# Side-chain substitutions in a minibinder against an ArsR-type helix-turn-helix protein

The target is an HTH ArsR-type domain-containing protein: MVALVHPAREQLRIEDVLEALANPIRLRIVHRLAAGEELTCGTTLPEVSKSTASHHWRVLREGGVLFQRRVGRTVLMSLRREDLDARFPGLLASVLAAVDSD

The starting binder has 93 residues: QEDEDEEEEIVDRIQEVINRFMPDQINRSRLNRALSRLIRIIARAFRRRRRRRRRRRRHHHGGGDDDDDEIEEDYEDDDDDYDDDYDDDEEDD

The predicted pose of the binder on its target:
């Protein structure tokens, strides 16, 4: 049983966050999580295979963009909005504005 | 034009955040690569939006003539099928 590892707020680096956000599939995940609710792995990216989705969740988690927590057998995901806004004010909002352009 | 101004404003804001919060120790190559990818994704999103709006304006004119300045196969470009994450040669055995 291995705990999900997340970088602390103070350990967030701009290049890690940018790298995590610089992919259209991951931006789609972020956009869905921006509604402020926790989503399961199956509801965040149902249009791709589970293995593909898992890769992207891991990149977002390790980059510090999303938080995963286990509840029973379910893994819930949410944006680390407060951490990102505290460390890089304006970054998440600007990225979401571009994705929400439609 | 409004789309171009909005796109430029968003890119400027992102660059401003990067400049303000750049750490003392930074891998500039990783940063520049990630930023370039993100800017390209943003540009593609606004290009898709401009194409949709141009198509809507044509329909709203109701002129009935075919402008033929666009291909009918106007689904989103497959630019979104992008796998930059595998582009670092980190396939080191």
């Amino acid at each position: 049983m291995v705990a999900l590892v997340h970088p602390a707020r103070e350990q967030l680096r701009i290049e890690d966050v940018l790298e995590a956000l610089a992919n259209p599939i991951r931006l789609r995940i972020v956009h869905r999580l921006a509604a402020g609710e926790e989503l399961t792995c199956g509801t965040t990216l149902p249009e791709v295979s589970k293995s593909t989705a898992s890769h992207h969740w891991r990149v977002l988690r390790e980059g510090g963009v999303l938080f995963q927590r286990r509840v029973g057998r379910t893994v819930l995901m949410s944006l680390r909005r407060e951490d990102l806004d505290a460390r890089f004010p304006g970054l998440l909002a600007s990225v979401l504005a571009a994705v929400d352009s439609d | 034009q409004e789309d171009e101004d909005e796109e430029e404003e968003i890119v400027d804001r992102i660059q401003e955040v990067i400049n303000r919060f750049m750490p003392d120790q930074i891998n500039r190559s990783r940063l520049n690569r990630a930023l370039s990818r993100l800017i390209r994704i943003i540009a593609r999103a606004f290009r898709r939006r401009r194409r949709r709006r141009r198509r809507r304006r044509r329909h709203h004119h109701g002129g009935g003539d075919d402008d033929d300045d666009e291909i009918e196969e106007d689904y989103e470009d497959d630019d979104d099928d992008y796998d930059d994450d595998y582009d670092d040669d980190e396939e080191d055995d």

The site combines two stretches of the target. Near its N-terminus, nonpolar Ile14, Leu18 and Ala22 lie among acidic Glu15, Asp16 and Glu19. Near its C-terminus, a largely nonpolar surface runs from Phe88 to Ala98, followed by Ser101 and Asp102. The binder covers both, mainly with its first two helices.

All structures and binding outcomes here are computed, not measured. Each mutant is built from, and compared with, the best design so far, called the template. Residues belong to the binder unless assigned to the target.

## Leu38→Asn

Against the target, Leu38→Asn makes for a much worse predicted binder. In the template, this helix 2 leucine rests on the target's Ala22, and with asparagine no reliable complex emerges. A polar amide is probably a poor partner for an alanine methyl group, which offers no hydrogen bond to repay the loss of water.

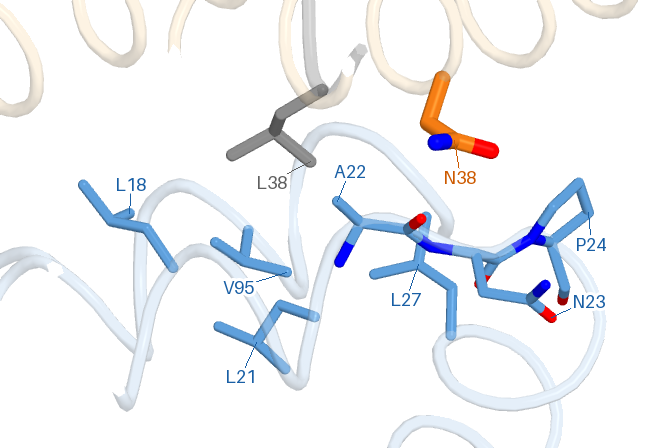
Leu38→Asn near target Leu18, Ala22 and Leu27, with the old side chain gray, the new one orange and target residues blue. Throughout, dashed lines are the polar contacts of just the one model drawn; a bond that most other predictions lack is treated as absent in the text.

## Pro23→Ala/Arg37→Ile/Leu38→Ile

It seems that Pro23→Ala/Arg37→Ile/Leu38→Ile is strongly unfavorable to predicted binding. Pro23, in the loop after helix 1, grazes target Ile14 and Glu15, while Arg37 brushes target Ala22 beside Leu38. The mutant cannot be placed with confidence. A looser loop or adjacent β-branched residues in the helix could be responsible, but the effects cannot be separated.

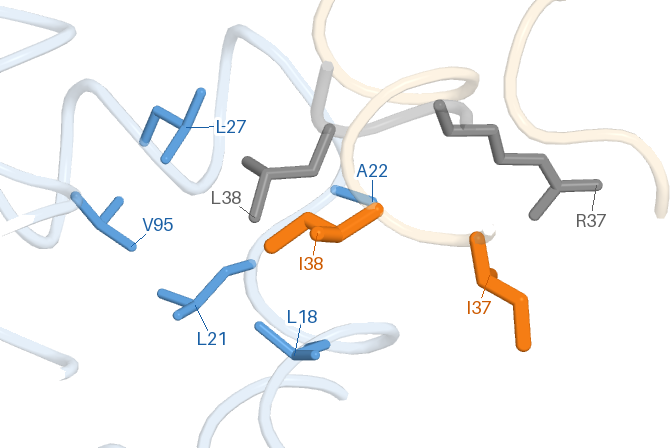
Arg37→Ile and Leu38→Ile near target Leu18, Leu21 and Ala22.

## Asp85→Asn

Asp85→Asn is likely a wash for binding. The helix 3 aspartate only skims target Asn23 and Arg26, and asparagine keeps no steady contact. Phe46 also loses its packing on target Ala98. The charge at this peripheral position appears to contribute little, and the template is retained.

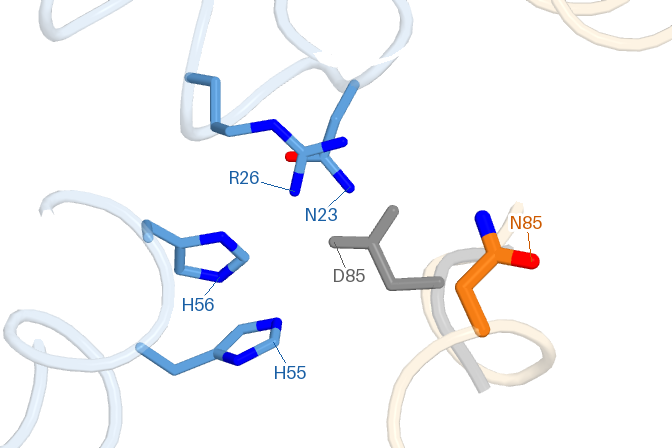
Asp85→Asn near target Asn23, Arg26 and His55.

## Ile26→Trp

The binder is altered by Ile26→Trp, and its predicted grip stays about as it was. The loop isoleucine lies against target Glu15, whereas tryptophan finds no lasting partner, and Phe46 comes away from target Ser101. The isoleucine contact seems dispensable, and the larger ring is not adopted.

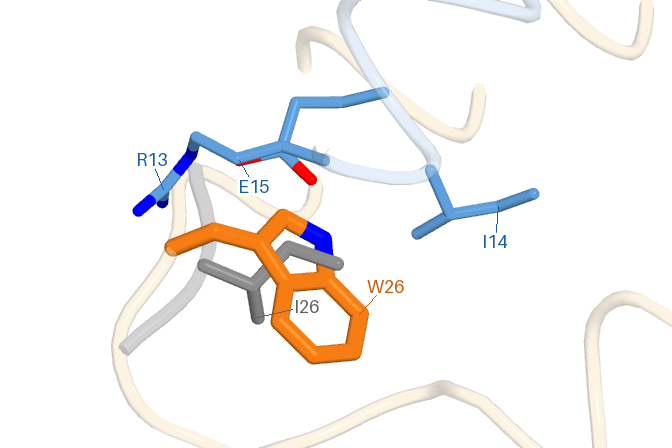
Ile26→Trp near target Arg13, Ile14 and Glu15.

## Asp5→Arg/Asp24→Arg

The computed verdict on Asp5→Arg/Asp24→Arg is improved binding. Neither position, in helix 1 and the loop respectively, touches the target steadily before or after, so contacts do not explain the gain. Reversing two negative charges may make this very acidic binder more compatible with the acidic part of the site. This mutant becomes the template.

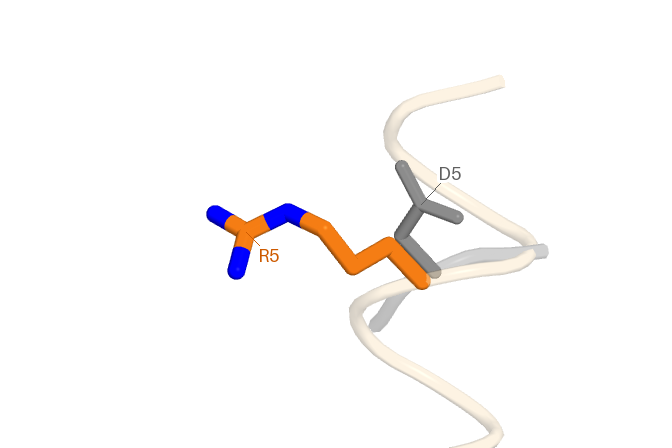
Asp5→Arg, with no target residue close enough to draw.

## Met22→Pro/Asn27→Gln/Leu31→Ala

Modelling Met22→Pro/Asn27→Gln/Leu31→Ala suggests better binding. Proline, like methionine, only grazes target Ile14. The longer Gln27 reaches target Glu15, which Asn27 did not, and Ala31 preserves the leucine's contact with that glutamate.

Pro23 now settles against target Ile14 and Glu15, and Arg24 approaches the like-charged target Arg13. Packing is lost between Ile10 and target Ser94, Ile14 and target Leu91, and Ile26 and target Glu15. The loop may sit more snugly overall, though no single substitution can be credited. All three are carried forward.

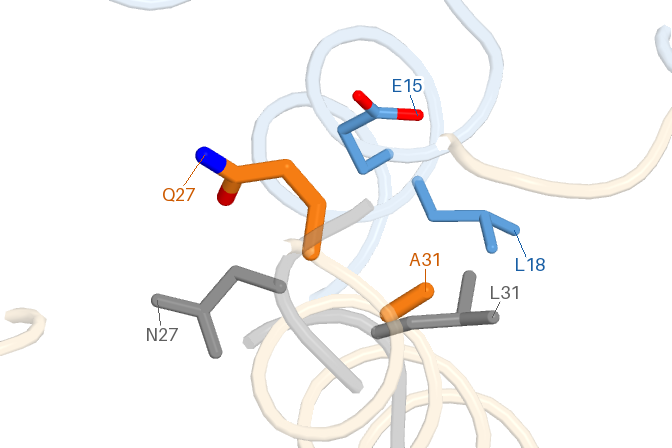
Asn27→Gln and Leu31→Ala near target Glu15 and Leu18.

## Glu6→Leu/Ala34→Ser/Arg49→Leu

Glu6→Leu/Ala34→Ser/Arg49→Leu makes for a far worse predicted binder, with no dependable bound arrangement. In the template, Glu6 has no steady target contact, Arg49 lightly touches target Ser101, and Ala34 nestles against target Leu18 and Glu19. A hydroxyl in that close packing is a plausible cause, although the other substitutions may contribute.

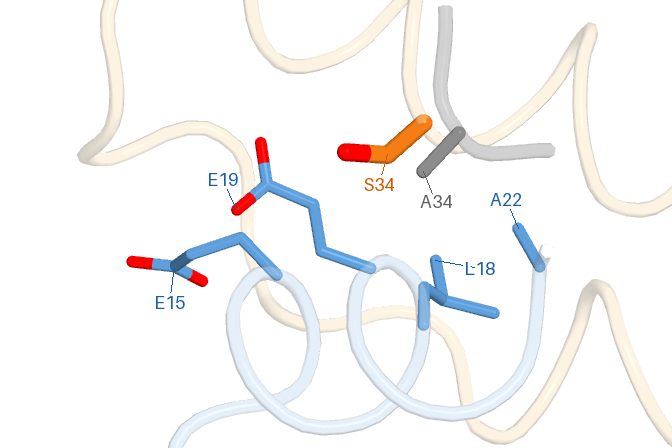
Ala34→Ser, laid onto the template's pose, near target Leu18, Glu19 and Ala22.

## Phe21→Leu/Arg37→Trp

In the template, Phe21→Leu/Arg37→Trp appears highly unfavorable to predicted binding. The Phe21 ring lies on target Phe88 and Pro89, and Arg37 now rests on target Ala22. The mutant's placement is uncertain. Leucine gives up aromatic packing, while a rigid indole may not fit where flexible arginine does, and this pair cannot show which matters.

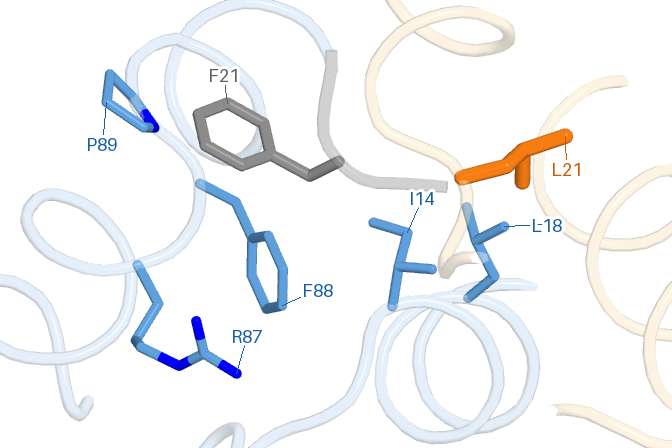
Phe21→Leu, laid onto the template's pose, near target Phe88 and Pro89.

## Arg30→Tyr/Leu38→Tyr/Phe46→Trp

Arg30→Tyr/Leu38→Tyr/Phe46→Trp is likely a major setback for binding, and yields no credible complex. Arg30 lies along target Glu15 and Glu19 and forms salt bridges with target Asp16 and Glu19, which neutral tyrosine cannot replace. Larger rings may also crowd target Ala22 at position 38 and target Ala98, which Phe46 just reaches.

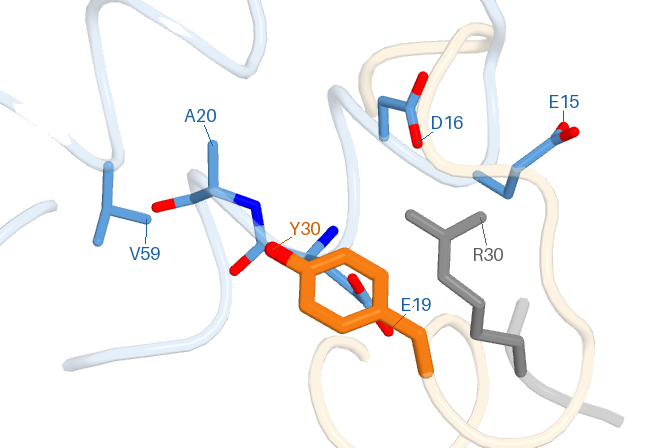
Arg30→Tyr, laid onto the template's pose, near target Glu15, Asp16 and Glu19.

## Phe21→Met/Arg30→Tyr/Leu38→Ile

With Phe21→Met/Arg30→Tyr/Leu38→Ile, the binder's predicted grip is greatly loosened, and its position is poorly defined. The mutant gives up the ring on target Phe88 and Pro89, the charge facing target Asp16 and Glu19, and the leucine shape over target Ala22. Arg30→Tyr and Leu38→Ile each recur in a weak mutant, which casts suspicion on both without isolating either.

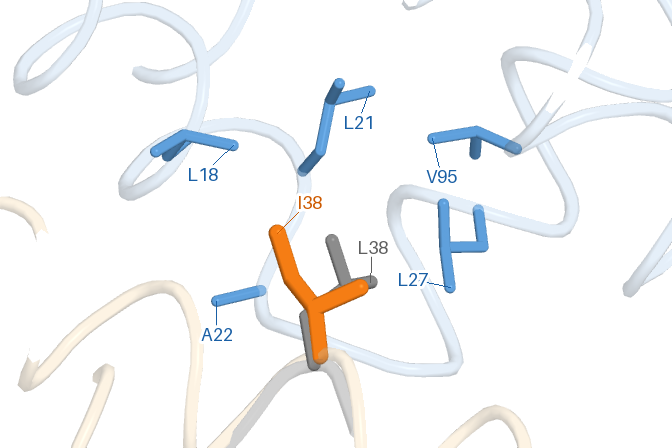
Leu38→Ile near target Leu18, Leu21 and Ala22.

## Phe21→Asn

The computed verdict on Phe21→Asn is essentially unchanged binding. Asparagine still meets target Phe88 but loses target Pro89, while Ile10 regains target Ser94 and Ile14 regains target Leu91, perhaps in compensation. The ring thus seems nonessential, which points toward the accompanying substitutions in the earlier Phe21 mutants. The template keeps phenylalanine.

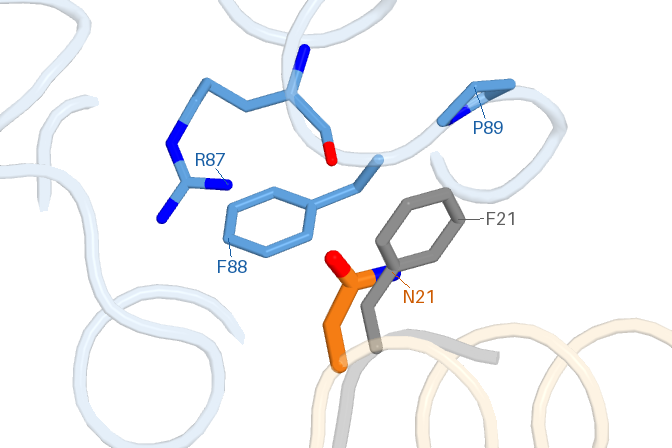
Phe21→Asn near target Arg87, Phe88 and Pro89.

## Ala31→Ser/Arg49→Met

Modelling Ala31→Ser/Arg49→Met suggests much poorer binding, with no trustworthy docked structure. Template Ala31 sits against target Glu15, and Arg49 grazes target Ser101. These modest contacts hardly explain so large a loss. Serine may weaken helix 2, or the charge of Arg49 may matter near the target's acidic C-terminus.

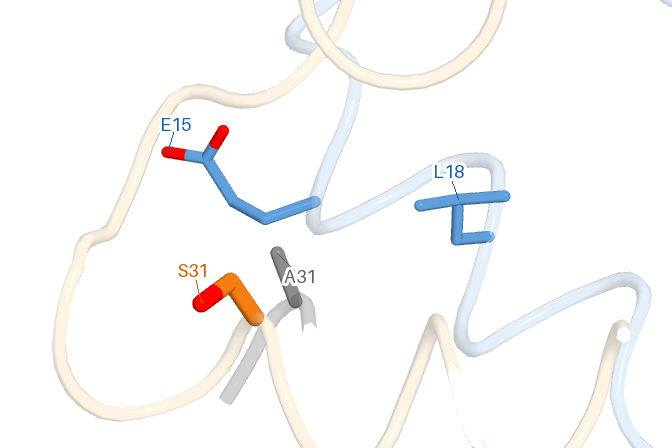
Ala31→Ser, laid onto the template's pose, near target Glu15 and Leu18.

## Ala45→Ile

Against the target, Ala45→Ile makes for a better predicted binder. The helix 2 alanine scarcely reaches target Ala98, whereas isoleucine packs against target Ala98, Val99, Ser101 and Asp102. Ile14 also recovers its contact with target Leu91. The larger nonpolar side chain apparently fills vacant space at the end of the target's last helix. This mutant becomes the template.

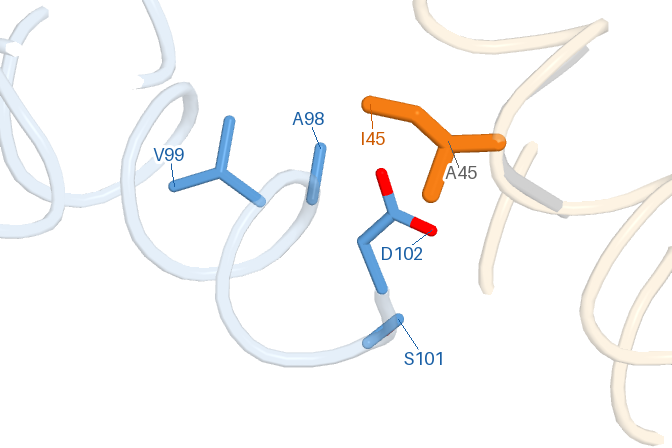
Ala45→Ile near target Ala98, Val99, Ser101 and Asp102.

## Phe46→His

Phe46→His appears strongly unfavorable to predicted binding. In this template, phenylalanine covers target Ala98 and Ser101. Histidine holds neither, and the binder shifts. Ile10, Ile14 and Val17 lose target Ala97, Leu91 and Phe88, respectively, while Ile18, Phe21 and Arg37 gain target Leu91, Ile14 and Ala22. The smaller, more polar ring probably fails to anchor this end of helix 2.

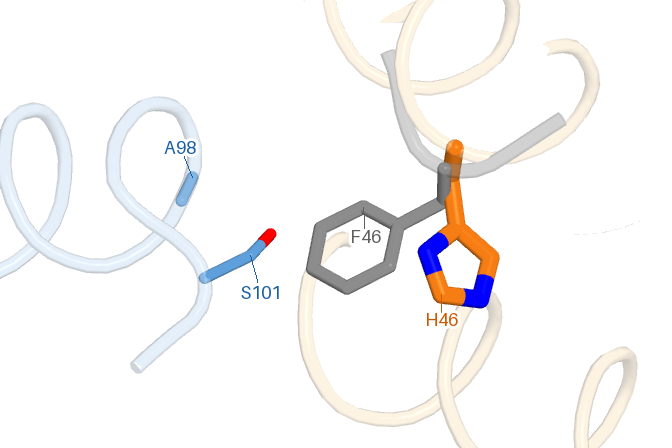
Phe46→His near target Ala98 and Ser101.

## Asp85→Glu

Asp85→Glu is likely neutral for binding. The aspartate now makes a hydrogen bond to target Asn23, whereas the longer glutamate has no persistent contact. As with asparagine here, the outcome suggests that this edge interaction is worth little, perhaps because water can replace it. Aspartate stays.

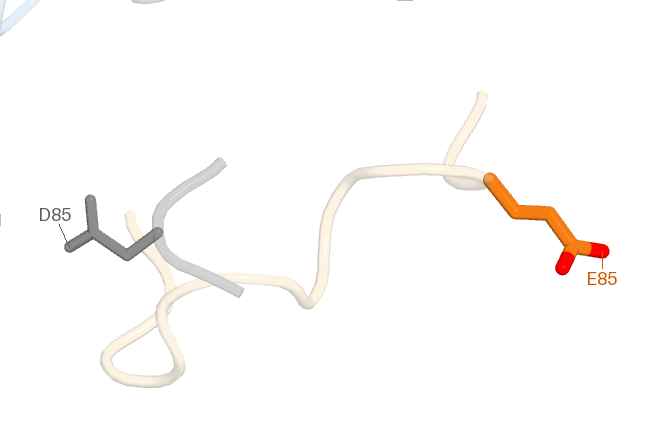
Asp85→Glu, with the template laid onto the mutant's pose and no target residue close enough to draw.

## Ile41→Arg/Arg49→Gly

The binder is altered by Ile41→Arg/Arg49→Gly, and its predicted grip is severely weakened, leaving no reliable complex. Ile41 fits against target Ala22, Asn23, Pro24 and Leu27, a mostly nonpolar patch ill suited to a charge. Glycine removes the packing and hydrogen bond that Arg49 now makes with target Ser101, and may destabilize the helix. Either substitution could account for the loss.

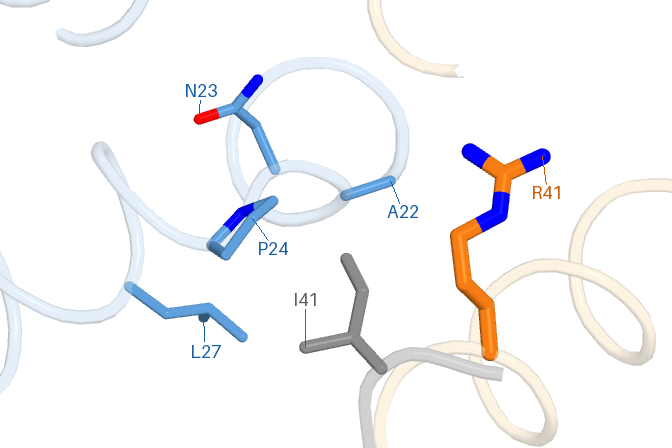
Ile41→Arg, laid onto the template's pose, near target Ala22, Asn23, Pro24 and Leu27.

## The final design and what the target favors

The best design carries Asp5→Arg/Met22→Pro/Asp24→Arg/Asn27→Gln/Leu31→Ala/Ala45→Ile. It is predicted to bind far better than the starting binder, with a confidently modelled interface.

Its sequence is: QEDEREEEEIVDRIQEVINRFPPRQIQRSRANRALSRLIRIIARIFRRRRRRRRRRRRHHHGGGDDDDDEIEEDYEDDDDDYDDDYDDDEEDD

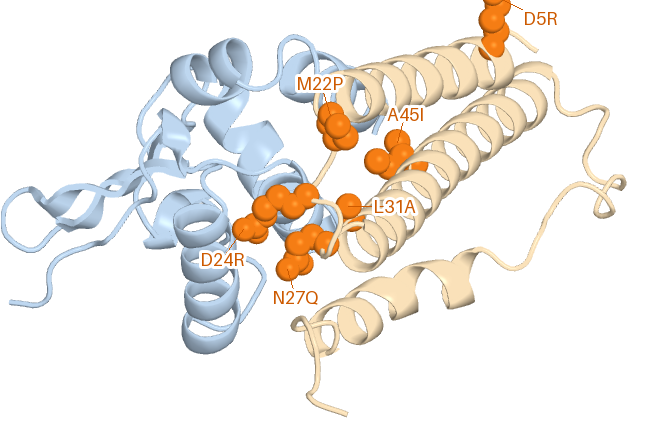
The final complex, with the target pale blue, the binder pale orange and side chains that differ from the start as orange spheres.

The predictions favor a nonpolar face along helix 2. Single substitutions support leucine at 38 over target Ala22, isoleucine at 45 against target Ala98 and Val99, and phenylalanine at 46 over target Ala98 and Ser101. Ala34 and Ile41 appear to belong to this face, though they are changed only in combinations. Ile10, Ile14, Val17, Ile18 and Ile42 add untested nonpolar packing.

Around this core, the models favor positive charge facing the target's acids. Arg24 pairs with target Glu15, Arg30 with target Asp16 and Glu19, and Arg48 and Arg52 with target Asp102, while Arg49 hydrogen-bonds to target Ser101. Pro22, Gln27 and Ala31 are favored as a set. Positions 21, 26 and 85 tolerate the single substitutions tried, without predicted gain.

The clearest things to avoid are polar replacements at 38 and 46. On the weaker evidence of combined mutants, the predictions also disfavor serine at 31 or 34, charge at 41, reshaping Leu38, and removing arginine from 30, 37 or 49.